A Nanobody Meets an HMA Domain: Reading an Interface One Substitution at a Time

Let's begin with one residue on the target, Asp38. It sits in a helix and carries a negative charge, so it invites a positively charged partner. Around it, the helix offers Val41, Gln42, Ala45 and Lys49. Next door, a strand running from Gln55 to Asn60 mixes charged residues (Glu56, Arg58) with greasy ones (Ile57, Pro59), and Leu61 and Glu62 follow in a loop. A binder here has to satisfy charge and grease side by side.

The target is an HMA domain-containing protein from Kiritimatiellota, and this is its sequence: MKKQLLYSIFLVAALLSAACHRNDIRTETFQIEQLRSDEGVQLIAKALKTLPGIQEIRPNLETHTLTVVFNGRMLYLKNIEYTIVHAGFSLPYWPAPDEAKASLPEELQ

The binder is a nanobody, numbered sequentially along the chain, and it starts out as: QVQLVESGGGLVQAEGSLRLSCLVSGDSDNFIIMGWYRQAPGKQREFVARILRDDNIKYADSVRGRFTISKDNSKKTLYLQMGSLQPEDTAVYYCRLFVLRDYWGQGTQVTVSS

A model of the two together, with the target as the first chain:
């Protein structure tokens, strides 16, 4: 009885995962307090352009968030985070290095 | 791979209205910024209006309240509804698409006579 229920729960979870695409497409949203202007959007998008597998970038200047859709077979989450941080944009759990932050326009620092 | 074709320009009298269209062909579903810029003779290209993928809209102060930007994703078309046109709005109007690369259309002339 418990095994059948656990198997059914696992099967449903697997089906939901398969609905996301077989080529491992992932969606992650980053809180970026410095993302406050069109210039910031362009700068962070240009930094992410250097990465393979980025499919979509959705900035939201009202919530200061960036949603990135990417191919997990080509790109690890940590690579995206590293690129954001070294472009000068701090994450809540990973502050940007001072040199990278200093390279941004004053309003984005 | 992406082409932008502006249309809807022309000659109109002051206080008149025009609607510009920008047809986007090619692989543009992942745009980040869509917008309109203009360049009057002898002047630098200037910002008019833009819409972000999250539908956040920004206008230049000179056009706020007179112009309206909108998009129709199903038709892959960006619009600029221009009302209360004045001679100083005379310019070539350009559509812009920013994806991971920057794309510009060829421009459409808008002339406003007094």
């Amino acid at each position: 009885m418990k095994k059948q229920l656990l198997y059914s729960i696992f099967l449903v979870a697997a089906l939901l995962s398969a609905a996301c695409h077989r080529n491992d497409i992932r969606t992650e949203t980053f809180q970026i307090e410095q993302l406050r202007s069109d210039e910031g959007v362009q700068l962070i998008a240009k930094a992410l352009k250097t990465l393979p597998g980025i499919q979509e970038i959705r900035p939201n200047l009202e919530t200061h968030t960036l949603t990135v859709v990417f191919n997990g077979r080509m790109l690890y989450l940590k690579n995206i985070e590293y690129t954001i941080v070294h472009a000068g944009f701090s994450l809540p759990y990973w502050p940007a290095p001072d040199e990278a932050k200093a390279s941004l326009p004053e309003e984005l620092q | 791979q992406v082409q932008l074709v502006e249309s809807g320009g022309g000659l109109v009298q002051a206080e008149g209205s025009l609607r510009l269209s920008c047809l986007v062909s090619g692989d543009s579903d992942n745009f980040i910024i869509m917008g309109w810029y203009r360049q009057a003779p002898g002047k630098q290209r200037e910002f008019v209006a833009r819409i972000l993928r999250d539908d956040n809209i920004k206008y230049a102060d000179s056009v706020r309240g007179r112009f309206t930007i909108s998009k129709d994703n199903s038709k892959k078309t960006l619009y600029l509804q221009m009302g209360s046109l004045q001679p100083e709005d005379t310019a070539v109007y350009y559509c812009r698409l920013f994806v991971l690369r920057d794309y510009w259309g060829q421009g459409t002339q808008v002339t406003v006579s007094s």

In the starting model, the binder's Arg50, in CDR2, forms a salt bridge with target Asp38. Nearby in CDR2, Leu52 packs against Leu61, and Arg53 pairs with Glu56 while sitting close to the like-charged Arg58. From CDR1, the Asn30 side chain hydrogen-bonds to the backbone of Gln55, Ile32 covers Ile57 and Pro59, and Ile33 rests on Gln42. From CDR3, Arg96 hydrogen-bonds to Gln42, Phe98 packs on Gln42, Ala45 and Lys46, and Leu100 packs on Lys49.

Every structure here, and every call of better or worse, is a computed prediction that no experiment has checked. Each mutant is compared with the current lead, and replaces it only if it is predicted to bind better.

The first mutant is p.Ile33Met/p.Asp54Asn, one substitution in CDR1 and one in CDR2. If tested, it should come out ahead of the starting design, so it becomes the current lead. Ile33 packs on target Gln42, whereas Met33 reaches Asp38 and Val41. Asp54 only grazes Pro59, Asn60 and Leu61, while Asn54 hydrogen-bonds to Glu62. Removing a negative charge near acidic Glu62 may help, but the pair is tested together, so neither substitution earns the credit alone.

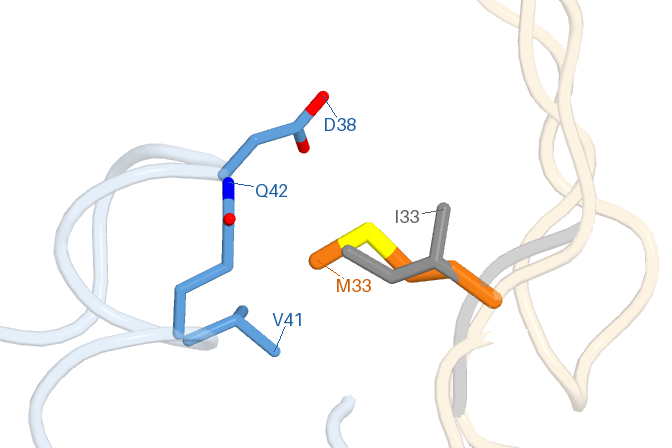
Binder p.Ile33Met near target Asp38, Val41 and Gln42, with the old side chain in gray, the new one in orange and the target in blue. Dashes in these pictures mark polar contacts in a single prediction; a bond that most other predictions lack is treated as absent in the text.

Next comes p.Arg50Ser/p.Lys58Ser, both in CDR2. Predicted affinity is compromised, and badly, so the lead stands. In the lead, Arg50 packs on Asp38 and pairs with its charge, while Lys58 makes only passing contact with the same residue. The mutant's model is too uncertain to read new contacts from. Serine is short and uncharged and cannot replace that salt bridge, which is a likely part of the cost.

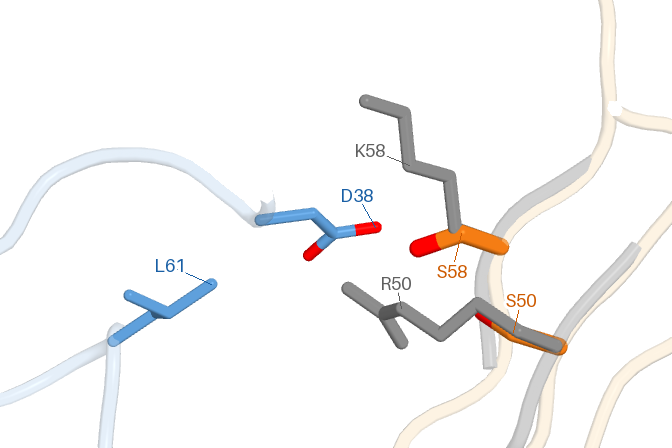
Binder p.Arg50Ser/p.Lys58Ser laid onto the earlier design's pose, with target Asp38 and Leu61.

The third mutant, p.Arg50Tyr/p.Leu52Val, stays in CDR2. It is predicted to weaken binding to the target severely, and the lead is kept. What is at stake is the Arg50 pairing with Asp38 and the packing of Leu52 on target Leu61. No trustworthy arrangement emerges for the new side chains. Tyrosine has size but no positive charge, and valine is smaller than leucine, so either change could hurt.

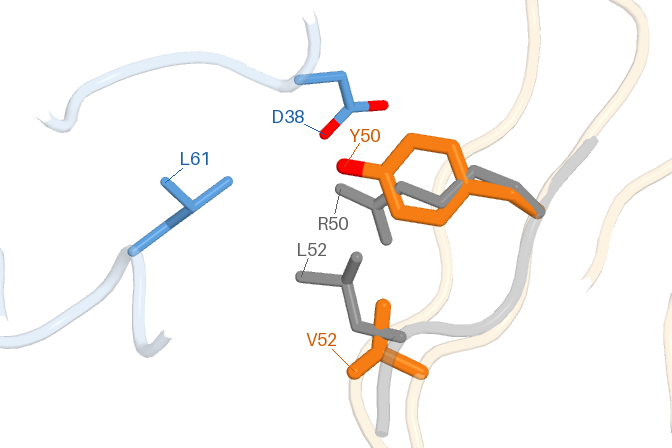
Binder p.Arg50Tyr/p.Leu52Val laid onto the earlier design's pose, with target Asp38 and Leu61.

Now p.Asn56Ile/p.Arg96Met, which spans CDR2 and CDR3. If tested, this mutant should come out far behind the current lead, which therefore remains. Asn56 hydrogen-bonds to Glu62 and packs against it, and Arg96 hydrogen-bonds to Gln42. Where the replacements settle is unclear. Both are greasy side chains that cannot form such hydrogen bonds, a plausible reason for the loss, though the two effects cannot be separated.

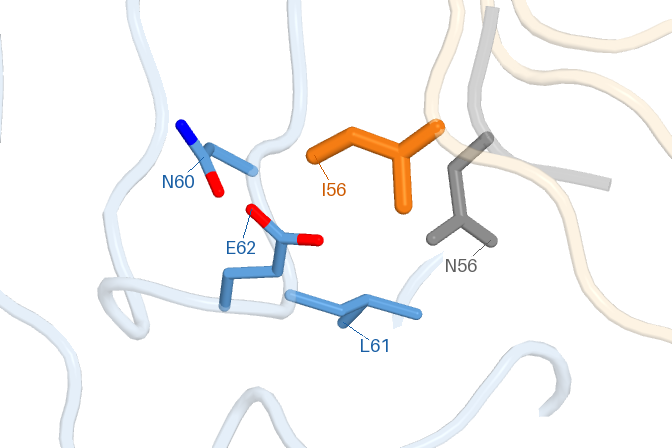
Binder p.Asn56Ile beside target Asn60, Leu61 and Glu62.

We return to CDR2 with p.Arg50Tyr/p.Arg53His. Predicted affinity is again strongly compromised, and the lead is unchanged. Arg50 holds Asp38, while Arg53 has a mixed position: a salt bridge with Glu56, but a like charge close by in Arg58. The model gives no reliable view of Tyr50 or His53. Tyrosine cannot supply the charge that Asp38 pairs with, which may matter here, but the share owed to His53 stays unknown.

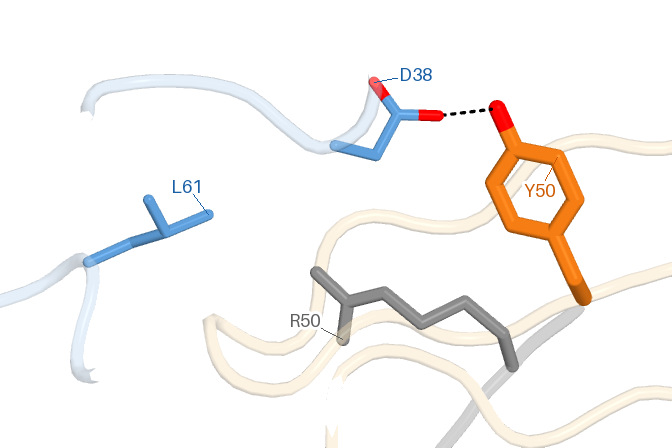
Binder p.Arg50Tyr beside target Asp38 and Leu61.

The next mutant is p.Leu52Val/p.Arg96Met. It is predicted to weaken binding by a wide margin, so nothing is carried forward. Leu52 packs on Leu61 and Arg96 hydrogen-bonds to Gln42, and the new model places neither replacement with confidence. A smaller side chain at 52 and a lost hydrogen bond at 96 are both reasonable suspects. We need one of them alone.

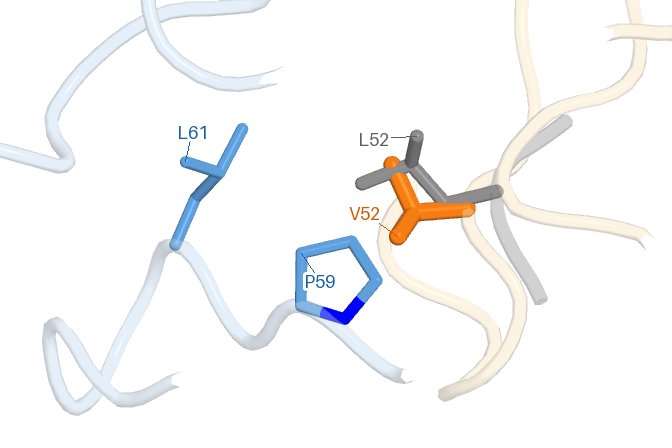
Binder p.Leu52Val beside target Pro59 and Leu61.

And here it is: p.Leu52Val by itself. If tested, it should come out far behind the current lead, which stays put. This time the result belongs to one substitution. Leucine fills the space against target Leu61, and valine, one carbon shorter, probably fills it less well. The uncertain model does not show what happens instead.

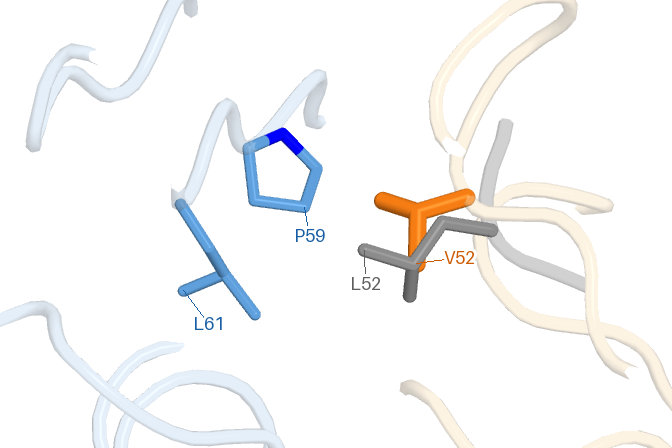
Binder p.Leu52Val on its own, beside target Pro59 and Leu61.

We move to p.Ile32Leu/p.Arg50Pro, linking CDR1 and CDR2. Predicted affinity is heavily compromised, and the lead holds. Ile32 covers Ile57 and Pro59 on the target strand, and Arg50 is the partner of Asp38. The replacements have no dependable placement. Proline has no charge to offer Asp38, a likely contributor, but this pair cannot tell us what leucine does at 32.

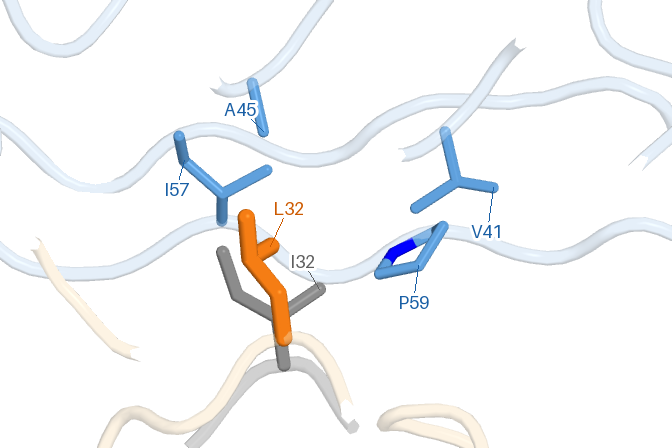
Binder p.Ile32Leu laid onto the earlier design's pose, with target Val41, Ala45, Ile57 and Pro59.

Next, p.Arg53Thr/p.Arg96Tyr, which removes two positive charges, one in CDR2 and one in CDR3. This mutant is predicted to strengthen binding to the target, and both substitutions join the lead. Thr53 gives up the salt bridge with Glu56 and packs on Arg58. Tyr96 keeps the hydrogen bond to Gln42 that Arg96 had. Elsewhere, Phe98 packs on Lys46, and binder Asp102 forms a salt bridge with Lys46. Relief from the like charge of Arg58 may be part of the gain, though the pair does not isolate it.

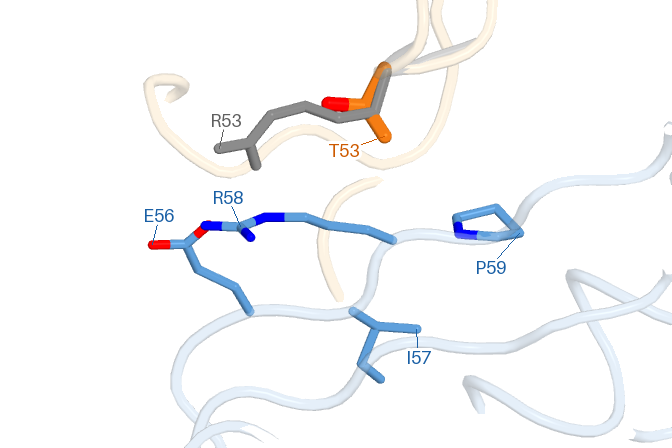
Binder p.Arg53Thr near target Glu56, Ile57, Arg58 and Pro59.

Now a single CDR3 substitution, p.Phe98Leu. If tested, it should come out ahead of the current lead, so Leu98 is carried forward. Phe98 packs on Gln42, Ala45 and Lys46. Leu98 keeps the first two and lets go of Lys46, and the Asp102 salt bridge with Lys46 disappears as well. Meanwhile, Leu100 picks up Ile54. Perhaps the smaller side chain lets the loop settle better, since the contact list alone shows both gains and losses.

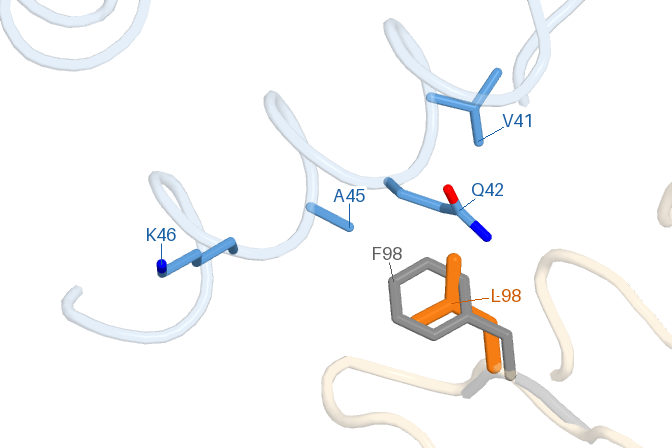
Binder p.Phe98Leu near target Val41, Gln42, Ala45 and Lys46.

The next mutant is p.Asn30Leu/p.Asn56Ala. Predicted affinity is compromised, though less drastically than in the earlier setbacks, and the lead stays. Asn30 hydrogen-bonds to the backbone of Gln55 and packs on Glu56, and Leu30 keeps only the packing. Asn56 hydrogen-bonds to Glu62, and Ala56 has no steady contact with the target. Two polar side chains give way to nonpolar ones, and the lost hydrogen bonds are the natural suspects, jointly.

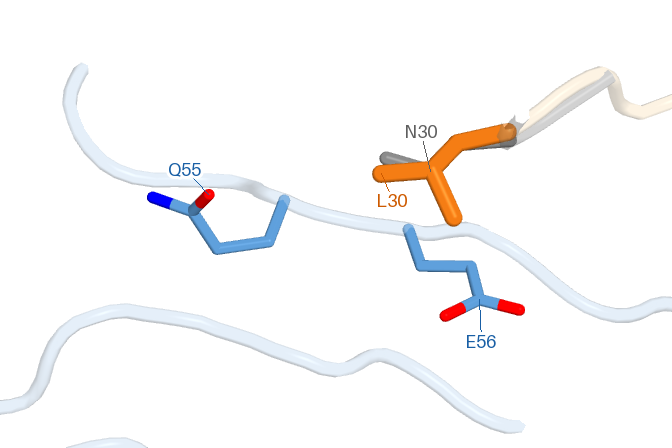
Binder p.Asn30Leu near target Gln55 and Glu56.

Back to CDR2 with p.Arg50His/p.Leu52Ile. This mutant is predicted to weaken binding greatly, so the lead does not move. Arg50 serves Asp38 and Leu52 serves Leu61, and the model cannot settle how the new pair sits. Isoleucine matches leucine in size but not in shape, and histidine is shorter than arginine and less reliably charged. Either could be responsible.

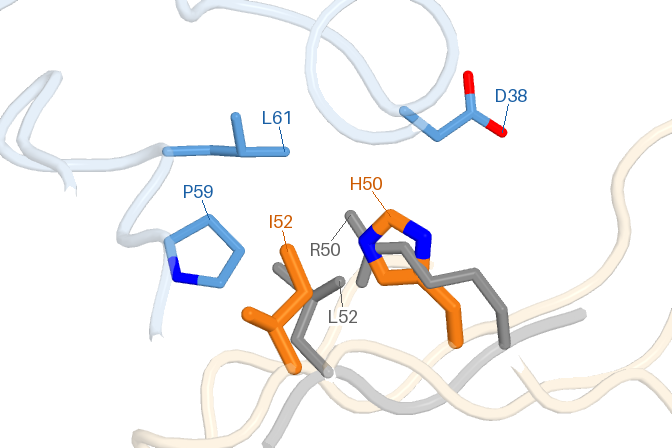
Binder p.Arg50His/p.Leu52Ile near target Asp38, Pro59 and Leu61.

Position 32 now gets its own test, p.Ile32Leu. If tested, it should come out far behind the current lead, which is retained. Leu32 still packs on Ile57 but loses Pro59, and Leu98 loses Ala45. Asn54 gains a hydrogen bond to Glu62, which evidently does not compensate in the prediction. Leucine and isoleucine are equally greasy, so the difference probably lies in shape.

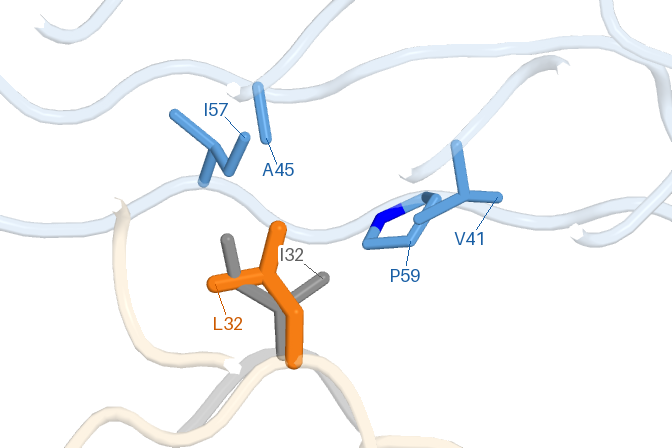
Binder p.Ile32Leu on its own, near target Val41, Ala45, Ile57 and Pro59.

Then p.Val99Leu, in CDR3. Predicted affinity is improved, and Leu99 enters the lead. Yet neither Val99 nor Leu99 makes a steady contact with the target. The contacts simply do not explain this one. An indirect effect through the loop is possible, but nothing here demonstrates it.

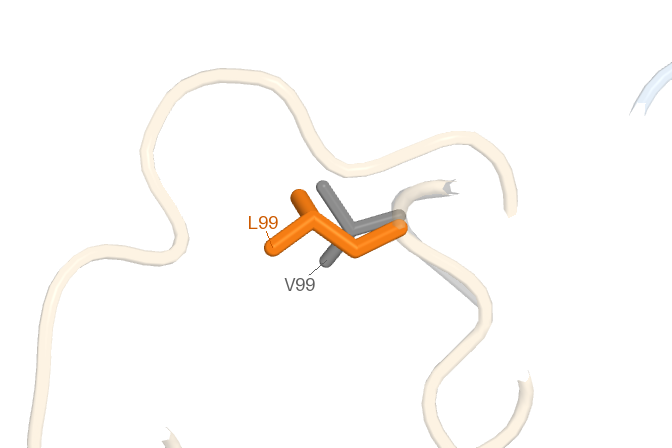
Binder p.Val99Leu, with no target residue close enough to be drawn.

The next mutant is p.Arg50Lys/p.Tyr96Phe, two conservative-looking substitutions. It is predicted to weaken binding severely, and the lead remains. Lysine keeps the positive charge opposite Asp38, while phenylalanine lacks the hydroxyl group of tyrosine and cannot keep a side-chain hydrogen bond to Gln42. That loss may contribute. So may lysine, if charge alone is not enough at 50. The model is too unsure to choose.

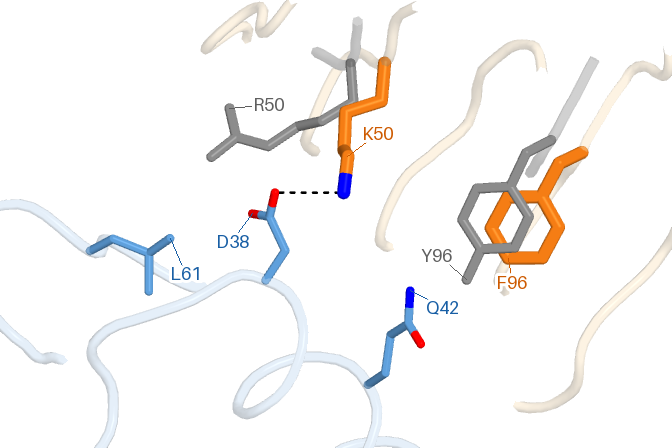
Binder p.Arg50Lys/p.Tyr96Phe near target Asp38, Gln42 and Leu61.

Now p.Asn30Glu/p.Tyr96Gln. If tested, this mutant should come out far behind the current lead, so nothing changes. Glu30 still packs on Glu56 but loses the hydrogen bond to Gln55, and it brings a negative charge close to another. Gln96 hardly meets Gln42, where Tyr96 had a hydrogen bond. Met33 also shifts its packing from Val41 to Gln42. Charge repulsion at 30 is a sensible inference, but position 96 changes too.

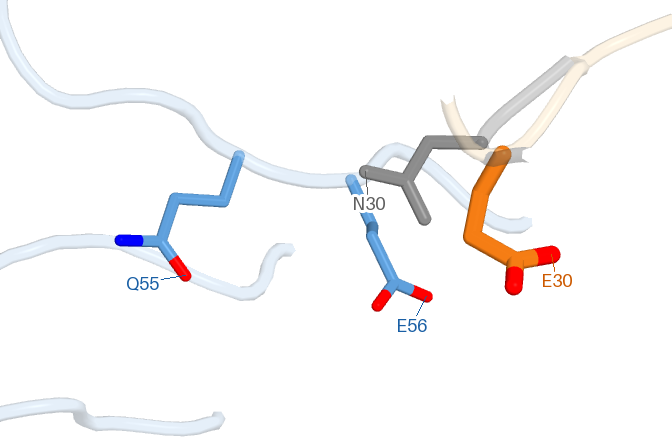
Binder p.Asn30Glu near target Gln55 and Glu56.

Lysine returns in p.Arg50Lys/p.Asn54Met. Predicted affinity is once more strongly compromised, and the lead is kept. Arg50 has its firm hold on Asp38, whereas Asn54 only brushes Pro59, Asn60 and Glu62. The new contacts cannot be read with confidence. Methionine gives up a polar side chain beside acidic Glu62, which may add to any cost of changing Arg50.

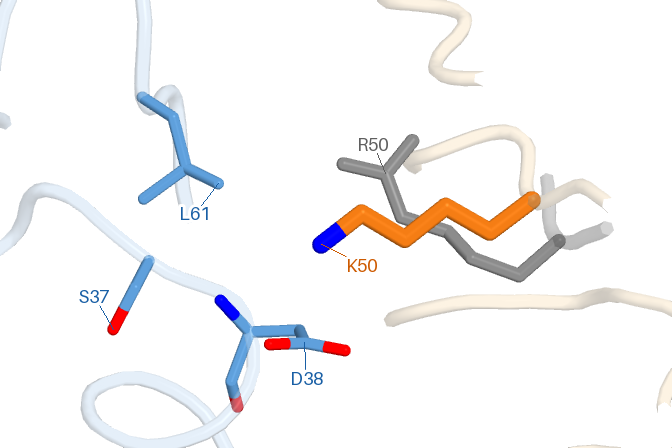
Binder p.Arg50Lys near target Ser37, Asp38 and Leu61.

The last mutant is p.Leu100Phe/p.Arg101Lys, in CDR3. It is predicted to leave binding essentially unchanged, so the current lead stays. Phe100 packs on Lys49, Ile54 and Ile57, just as Leu100 does. Lys101 touches Lys46 and Lys49 only lightly, much as Arg101 touches Lys49, and the Asp102 salt bridge with Lys46 reappears. Both substitutions preserve the general character of the side chain, which fits the level result.

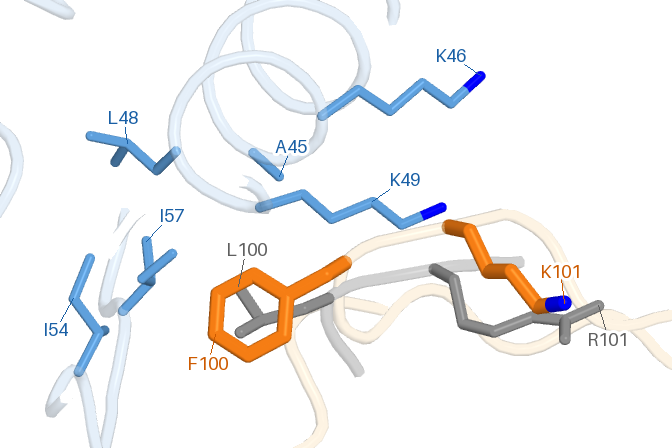
Binder p.Leu100Phe/p.Arg101Lys near target Ala45, Lys46, Leu48, Lys49, Ile54 and Ile57.

So the overall best is the lead that p.Val99Leu established. Relative to the start it carries p.Ile33Met/p.Arg53Thr/p.Asp54Asn/p.Arg96Tyr/p.Phe98Leu/p.Val99Leu, and it is predicted to bind far better than the starting design. Its sequence is: QVQLVESGGGLVQAEGSLRLSCLVSGDSDNFIMMGWYRQAPGKQREFVARILTNDNIKYADSVRGRFTISKDNSKKTLYLQMGSLQPEDTAVYYCYLLLLRDYWGQGTQVTVSS

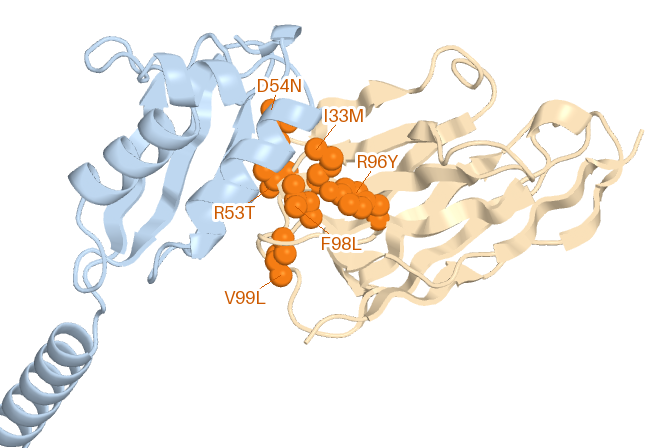
The whole final complex, target in pale blue and binder in pale orange, with the side chains that differ from the start as orange spheres.

What does this target want from a binder? The predictions favor arginine at 50, facing Asp38. Serine, tyrosine, proline, histidine and lysine all accompany large predicted losses there, though always with a second substitution. The clearest lessons come from single changes: keep leucine at 52 against Leu61, and isoleucine at 32 against Ile57 and Pro59, because even close greasy relatives can cost a lot. At 98, leucine is favored over phenylalanine against Gln42 and Ala45. At 100, a large greasy side chain suits Lys49, Ile54 and Ile57, with leucine and phenylalanine looking interchangeable.

The polar positions need more caution. Asparagine at 30 and 56, and tyrosine at 96, supply hydrogen bonds to Gln55, Glu62 and Gln42, and mutants that lose them fare worse, but only in combinations. Methionine at 33, threonine at 53 and asparagine at 54 also arrive in winning pairs, so their separate worth is open. Leucine at 99 helps for reasons the contacts do not reveal. What the predictions advise against is trimming the packing at 52, disturbing Arg50, or placing negative charge near Glu56 and Glu62.